The target was the bacterial nucleoid-associated protein IPN74_14000.

Target sequence: MFGNLFGDMEEMQRRLQEKLALIEAEAEAGEGAVKVTANGNREVVNIRINPDLLKNGDPEELEDLLVVAINRALADASEKGGAESQKMMKDLLPPGMDDLLG

Starting nanobody, numbered sequentially along the chain: EVQLVESGGGLVQPGGSLRLSCAASGFTISDYVMSWVRQAPGKGLEWIGRILSDGNTSYNPSLKSLVTISRDNSKNTLYLQMNSLRAEDTATYYCAKLYQFDLNGNVYYIPAYWGQGTTVTVSS

All structures and changes in binding described here were predicted by computation, and none was measured at the bench.

The F101Y/Y108R design was predicted to bind far less strongly than its parent, the starting nanobody. In the parent, Phe101 lay against target Met9, Met12, Gln13, Leu16 and Met89, while the binder's Tyr108 hydrogen-bonded to target Ser85 and leaned on Met89. The mutant could not be placed reliably. A hydroxyl and a positive charge may both have been unwelcome on this largely greasy surface, though their effects could not be separated.

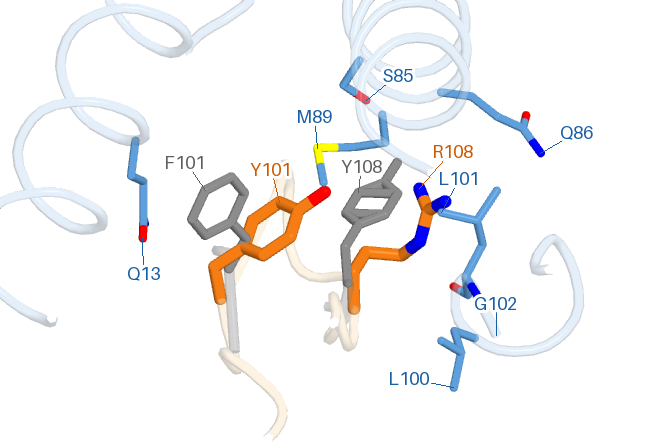
F101Y and Y108R laid onto the parent's pose, with old side chains in gray, new ones in orange, and target residues including Gln13, Ser85 and Met89 in blue. These views use one predicted model apiece and draw its polar contacts as dashes; a bond that most other predictions lack is treated as absent in the text.

With D102E, L103V and P111L, predicted affinity sank far below the parent's. The binder's Asp102 had made a backbone hydrogen bond to target Gln13, its Leu103 had covered target Leu16, Ser85 and Met89, and its Pro111 had rested on target Met97 and Leu100. No trustworthy complex emerged, so I could only suspect that valine was too short or that the CDR3 loop needed proline's rigidity.

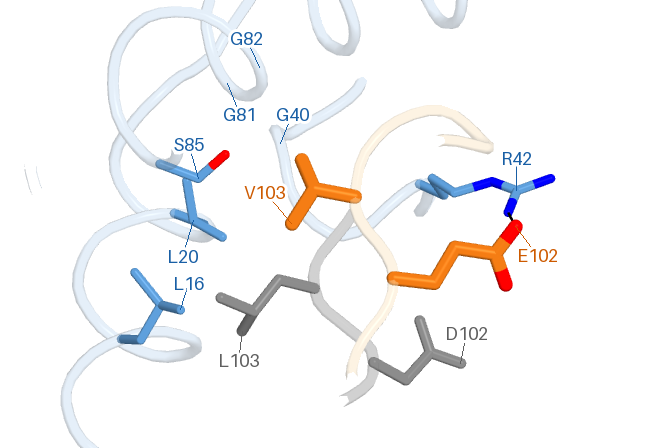
L103V and D102E, shown with target Leu16, Leu20, Arg42 and Ser85.

When T57I, N104G and I110L were made, binding was expected to be comparable, and the parent was kept. Binder position 57 had no lasting target contact with either side chain. Gly104 gave up the asparagine's hydrogen bond to the backbone of target Ser78, while Leu110 held on to target Met89 and Leu93 and exchanged Leu92 for Phe6. With other contacts also coming and going, the gains and losses may simply have cancelled.

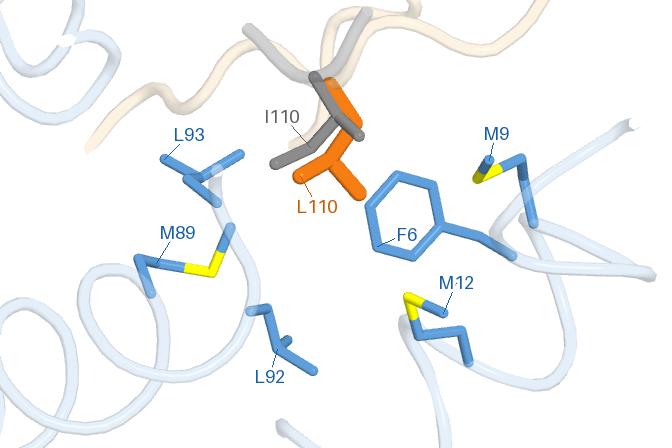
I110L among target Phe6, Met89, Leu92 and Leu93.

Y99N, N106Q and P111A yielded what was predicted to be a much looser binder. In the parent, Tyr99 had sat against target Met9, and Asn106 had only grazed target Gly82 and Ser85. The mutant had no dependable pose to inspect. Losing the aromatic ring, or again the proline beside target Met97 and Leu100, seemed a likelier cause than lengthening a peripheral amide.

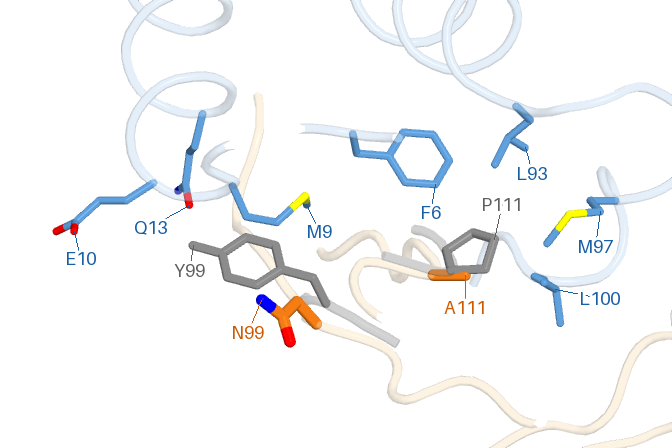
P111A and Y99N, shown with target Met9, Gln13, Met97 and Leu100.

The D102S/V107M/Y109L design was predicted to bind about as strongly as the parent and was not carried forward. The binder's Ser102 preserved the backbone hydrogen bond to target Gln13, suggesting that the aspartate side chain was dispensable. Its Met107 reached target Leu101, and its Leu109 met target Leu100 and Leu101. These added hydrophobic contacts brought no evident net benefit, perhaps because others were lost, including that of binder Phe101 with target Met9.

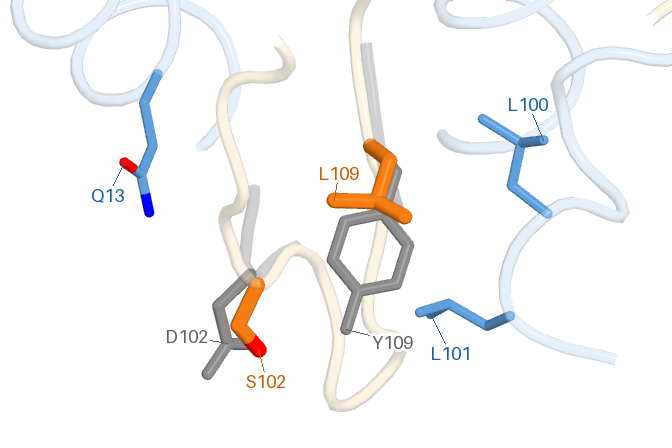
Y109L and D102S, shown with target Gln13, Leu100 and Leu101.

The computed affinity of the N104G/Y109R/A112Y design rose above the parent's, and it became the new parent. The binder's Tyr112 kept alanine's contact with target Met9 and added a main-chain hydrogen bond with target Leu5. Its Arg109 hydrogen-bonded to the backbone of target Gly102, whereas the tyrosine had only brushed the target. Gly104 again forfeited the bond to target Ser78. New holds near both ends of the target chain plausibly outweighed that loss, although no single mutation could be credited.

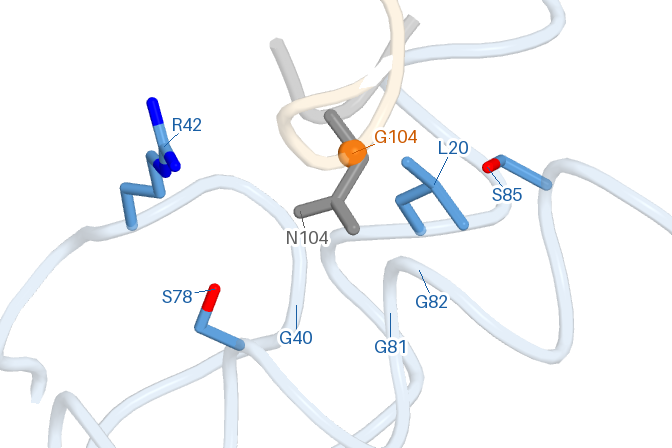
N104G, shown with target Leu20, Gly40, Ser78 and Gly81.

Once L103F, G105A and Y112N were introduced, binding was expected to be poorer. The binder's Phe103 touched the same residues as leucine but lacked its backbone hydrogen bond to target Ser85, and Ala105, like glycine, hardly reached target Arg42. Asn112 lost the main-chain bond with target Leu5 and only skimmed Met9. A slacker grip on the target's N-terminal segment was a reasonable explanation, especially as binder Tyr94 also left target Phe2.

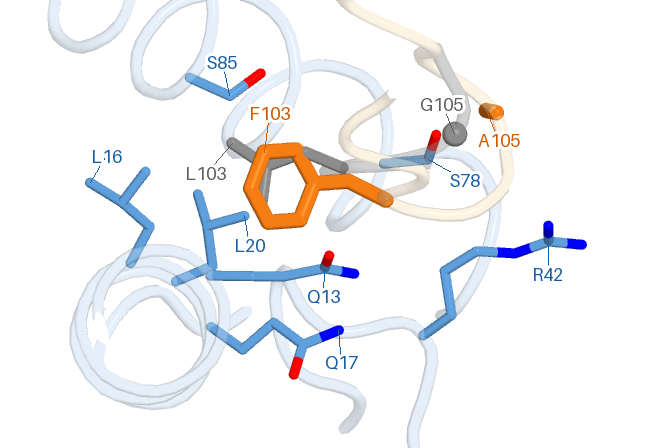
L103F and G105A, shown with target Leu16, Gln17, Leu20, Arg42 and Ser85.

G104Y and V107I, applied to the same parent, gave a far looser binder in the prediction. The parent's Gly104 had lain just within reach of target Leu20, Gly40, Ser78, Gly81 and Gly82, and its Val107 had scarcely met target Leu101. There was no reliable model of the new complex, but a tyrosine crowding the glycine's site seemed more suspect than the conservative change to isoleucine.

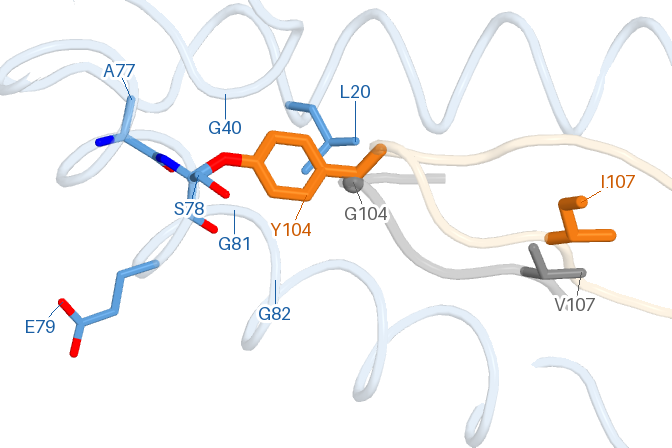
G104Y and V107I, shown with target Leu20, Gly40, Ser78 and Gly81.

The L98D/N106F design was predicted to bind more strongly, and it took over as parent. Binder position 98 made no persistent contact before or after. Phe106 surrendered the asparagine's hydrogen bonds to target Gly82 and Ser85 and instead lay against Gly82, where a helical glycine leaves a flat patch that could suit a ring. Elsewhere, binder Arg50 gained a hydrogen bond to the backbone of target Leu100, and binder Asn60 bonded to target Asp99, so part of the benefit may have been indirect.

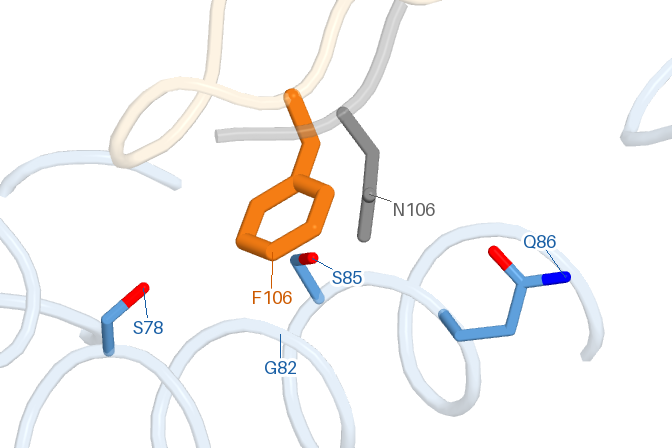
N106F, shown with target Ser78, Gly82, Ser85 and Gln86.

For Y99T, G104R and I110L together, computed affinity fell far below the parent's. The binder's Tyr99 had contacted target Met9 and hydrogen-bonded to Gln13, and its Gly104 had sat near target Arg42. The mutant found no convincing pose. Since I110L had been tolerated earlier, I suspected the lost tyrosine, or an arginine that brought both bulk and like charge toward target Arg42.

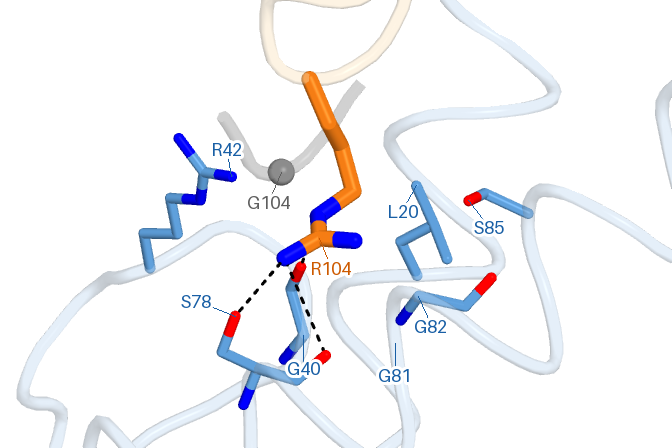
G104R, shown with target Leu20, Gly40, Arg42 and Ser78.

With Q100E and I110L in place, binding was expected to be better, and this design became the parent. The binder's Glu100 made only glancing contact with target Gln13. Its Leu110 stayed on target Phe6 but traded Met9 and Met89 for Leu101. The framework contacts shifted too: binder Val37 moved from target Met97 to Leu100, binder Leu45 formed a main-chain hydrogen bond with target Gly96, and binder Trp47 reached target Gly102. The target's C-terminal tail may have been better seated, though neither mutation was tested alone.

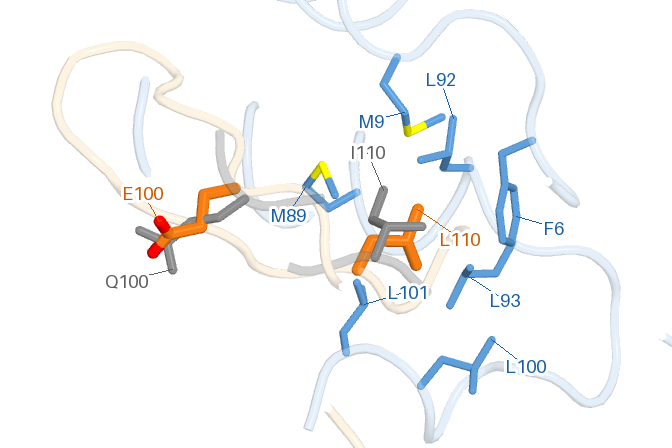
I110L and Q100E, shown with target Phe6, Met9, Met89 and Leu101.

Y108H and Y113I produced a binder expected to be much looser. Its His108 still hydrogen-bonded to target Ser85 and touched Met89, but lost the tyrosine's packing and hydrogen bond with target Gln86. Its Ile113 only brushed target Gly3, where tyrosine had covered Gly3 and Asn4. The bond between binder Leu45 and target Gly96 also disappeared. The reach of one or both tyrosines apparently mattered, and keeping the Ser85 bond was not enough.

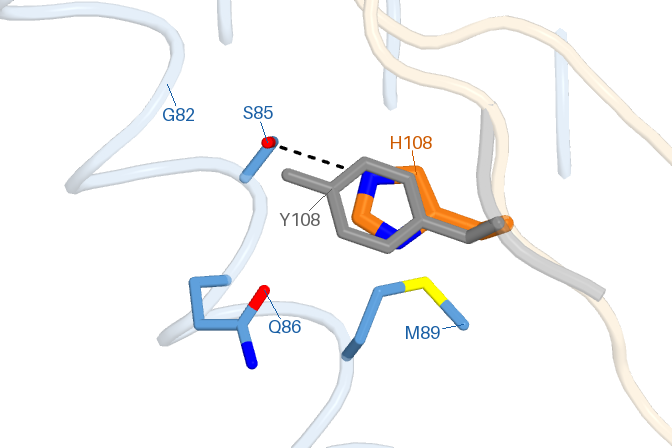
Y108H, shown with target Gly82, Ser85, Gln86 and Met89.

The R50W/R109L design was predicted to bind less strongly than the parent. Both binder arginines had lightly touched target Leu100 and Leu101, and neither replacement kept a stable contact. Binder Leu110 also let go of target Leu101. Such faint contacts explained the result only partly, but the positive charges may have helped attract the target's acidic tail.

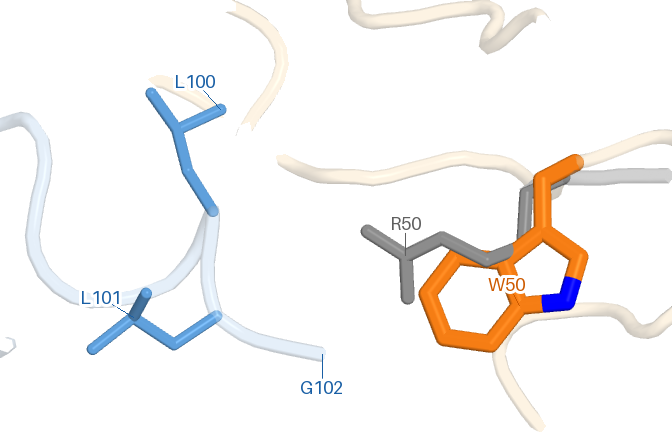
R50W, shown with target Leu100, Leu101 and Gly102.

The modelled affinity of the F101T/L110F design dropped far below the parent's. The binder's Thr101 offered just a hydrogen bond to target Gln13, where phenylalanine had spanned target Met9, Met12, Gln13, Leu16 and Met89. Its Phe110 actually touched more than leucine had, adding target Met9, Met89 and Leu93. My reading was that extra packing there could not replace the central ring, although the larger residue might itself have disturbed the fit.

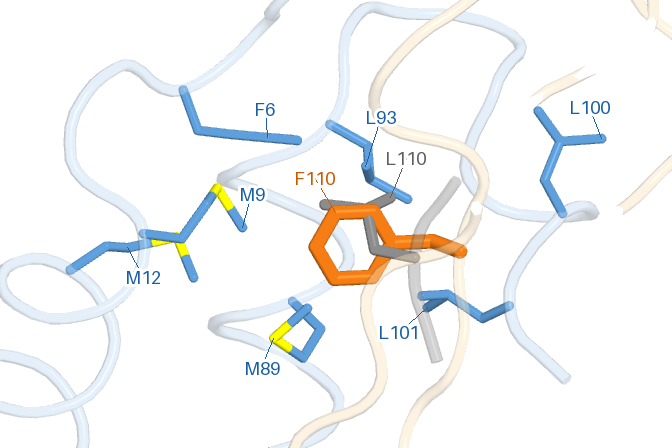
L110F among target Phe6, Met9, Met89, Leu93 and Leu101.

When L103H and Y112V were made, binding was expected to be far poorer. The parent's Leu103 had nestled against target Leu16, Ser85 and Met89, and its Tyr112 had lain along target Asn4 and Met9 while pairing with the Leu5 backbone. The mutant's placement was too uncertain to interpret. A polar imidazole presumably suited the leucine's site badly, and valine may have covered too little of the target's N-terminal segment.

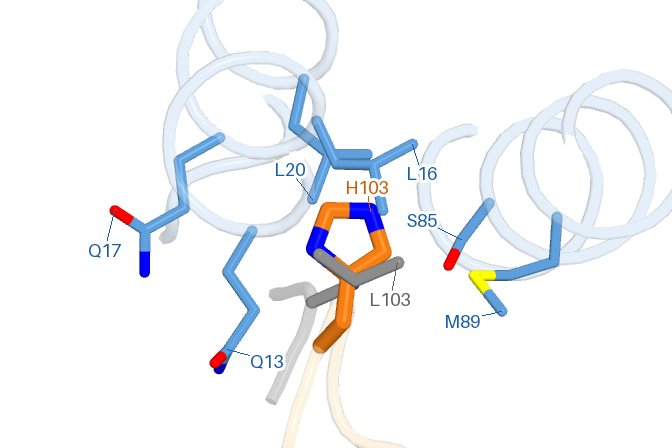
L103H, shown with target Leu16, Leu20, Ser85 and Met89.

L103F and G105E yielded a binder modelled as looser than the parent. Its Phe103 kept target Leu16 but shifted from Ser85 and Met89 to Gln17 and Leu20, so it no longer bridged the two helices. Its Glu105 settled against target Arg42 and hydrogen-bonded to Ser78. Those additions looked favorable but may not have repaid the lost bridge, or the lost backbone bonds from binder Leu45 to target Gly96 and binder Asp102 to target Gln17.

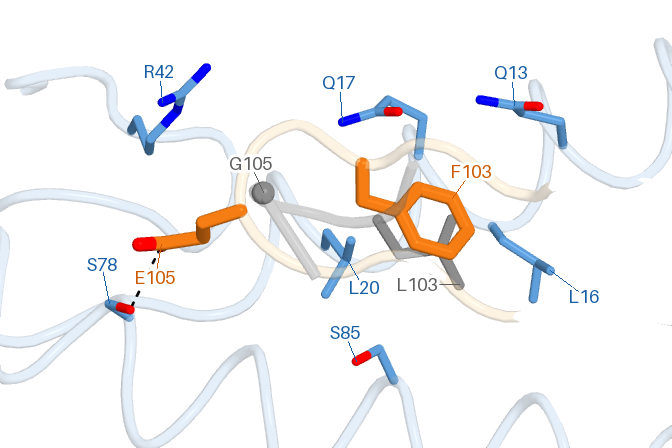
L103F and G105E, shown with target Leu16, Gln17, Leu20, Arg42 and Ser78.

The Y99P/F101H design was predicted to bind far less strongly. The parent's Tyr99 had covered target Met9, Glu10 and Gln13, beside the hydrophobic patch occupied by its Phe101. No credible pose remained. Proline could have distorted the loop as well as removing a ring, and histidine, like tyrosine and threonine before it, may have been too polar for binder position 101.

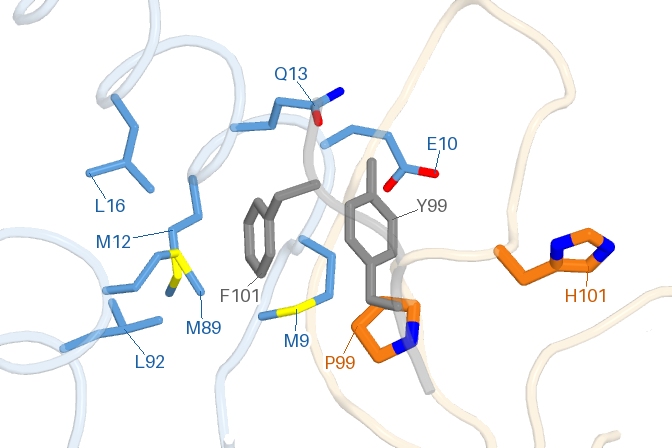
F101H and Y99P laid onto the parent's pose, with target Met9, Met12, Gln13, Leu16 and Met89.

The best design overall was therefore the one that added Q100E and I110L to the retained N104G, Y109R, A112Y, L98D and N106F. It was predicted to bind far better than the starting nanobody, with a confidently modelled interface.

Final sequence: EVQLVESGGGLVQPGGSLRLSCAASGFTISDYVMSWVRQAPGKGLEWIGRILSDGNTSYNPSLKSLVTISRDNSKNTLYLQMNSLRAEDTATYYCAKDYEFDLGGFVYRLPYYWGQGTTVTVSS

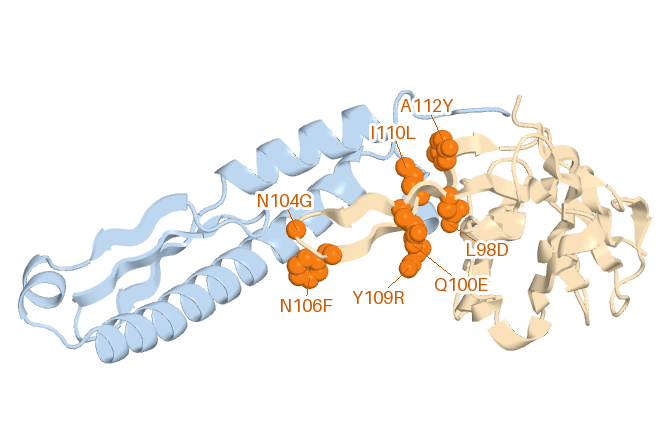
The whole final complex, with the target in pale blue, the binder in pale orange and side chains that differ from the start as orange spheres.

Taken together, the predictions favored a binder that laid a hydrophobic, aromatic CDR3 across the target's helices. At its center were Phe101, against target Met9, Met12, Leu16 and Met89, and Leu103, bridging target Leu16 to Ser85 and Met89. Around them, the favored binder had Tyr99 on target Met9 and Gln13, Tyr108 hydrogen-bonded to target Ser85 and Gln86, Phe106 over target Gly82, and a small residue at position 104.

The predictions also favored holding both ends of the target. The binder's aromatic Tyr112, Tyr113 and Trp114 lined the N-terminal segment through packing and main-chain hydrogen bonds. Its hydrophobic Val37, Leu45, Trp47, Leu110 and Pro111 received the C-terminal tail, with Arg50 and Arg109 nearby.

Because the mutations always came in groups, the cautions for individual positions remained inferences. The predictions argued against polar replacements at binder positions 101 and 103, valine or phenylalanine at 103, and tyrosine or arginine at 104. They also disfavored removing Pro111, replacing Arg50 and Arg109 together, and giving up the tyrosines at 99, 108, 112 and 113.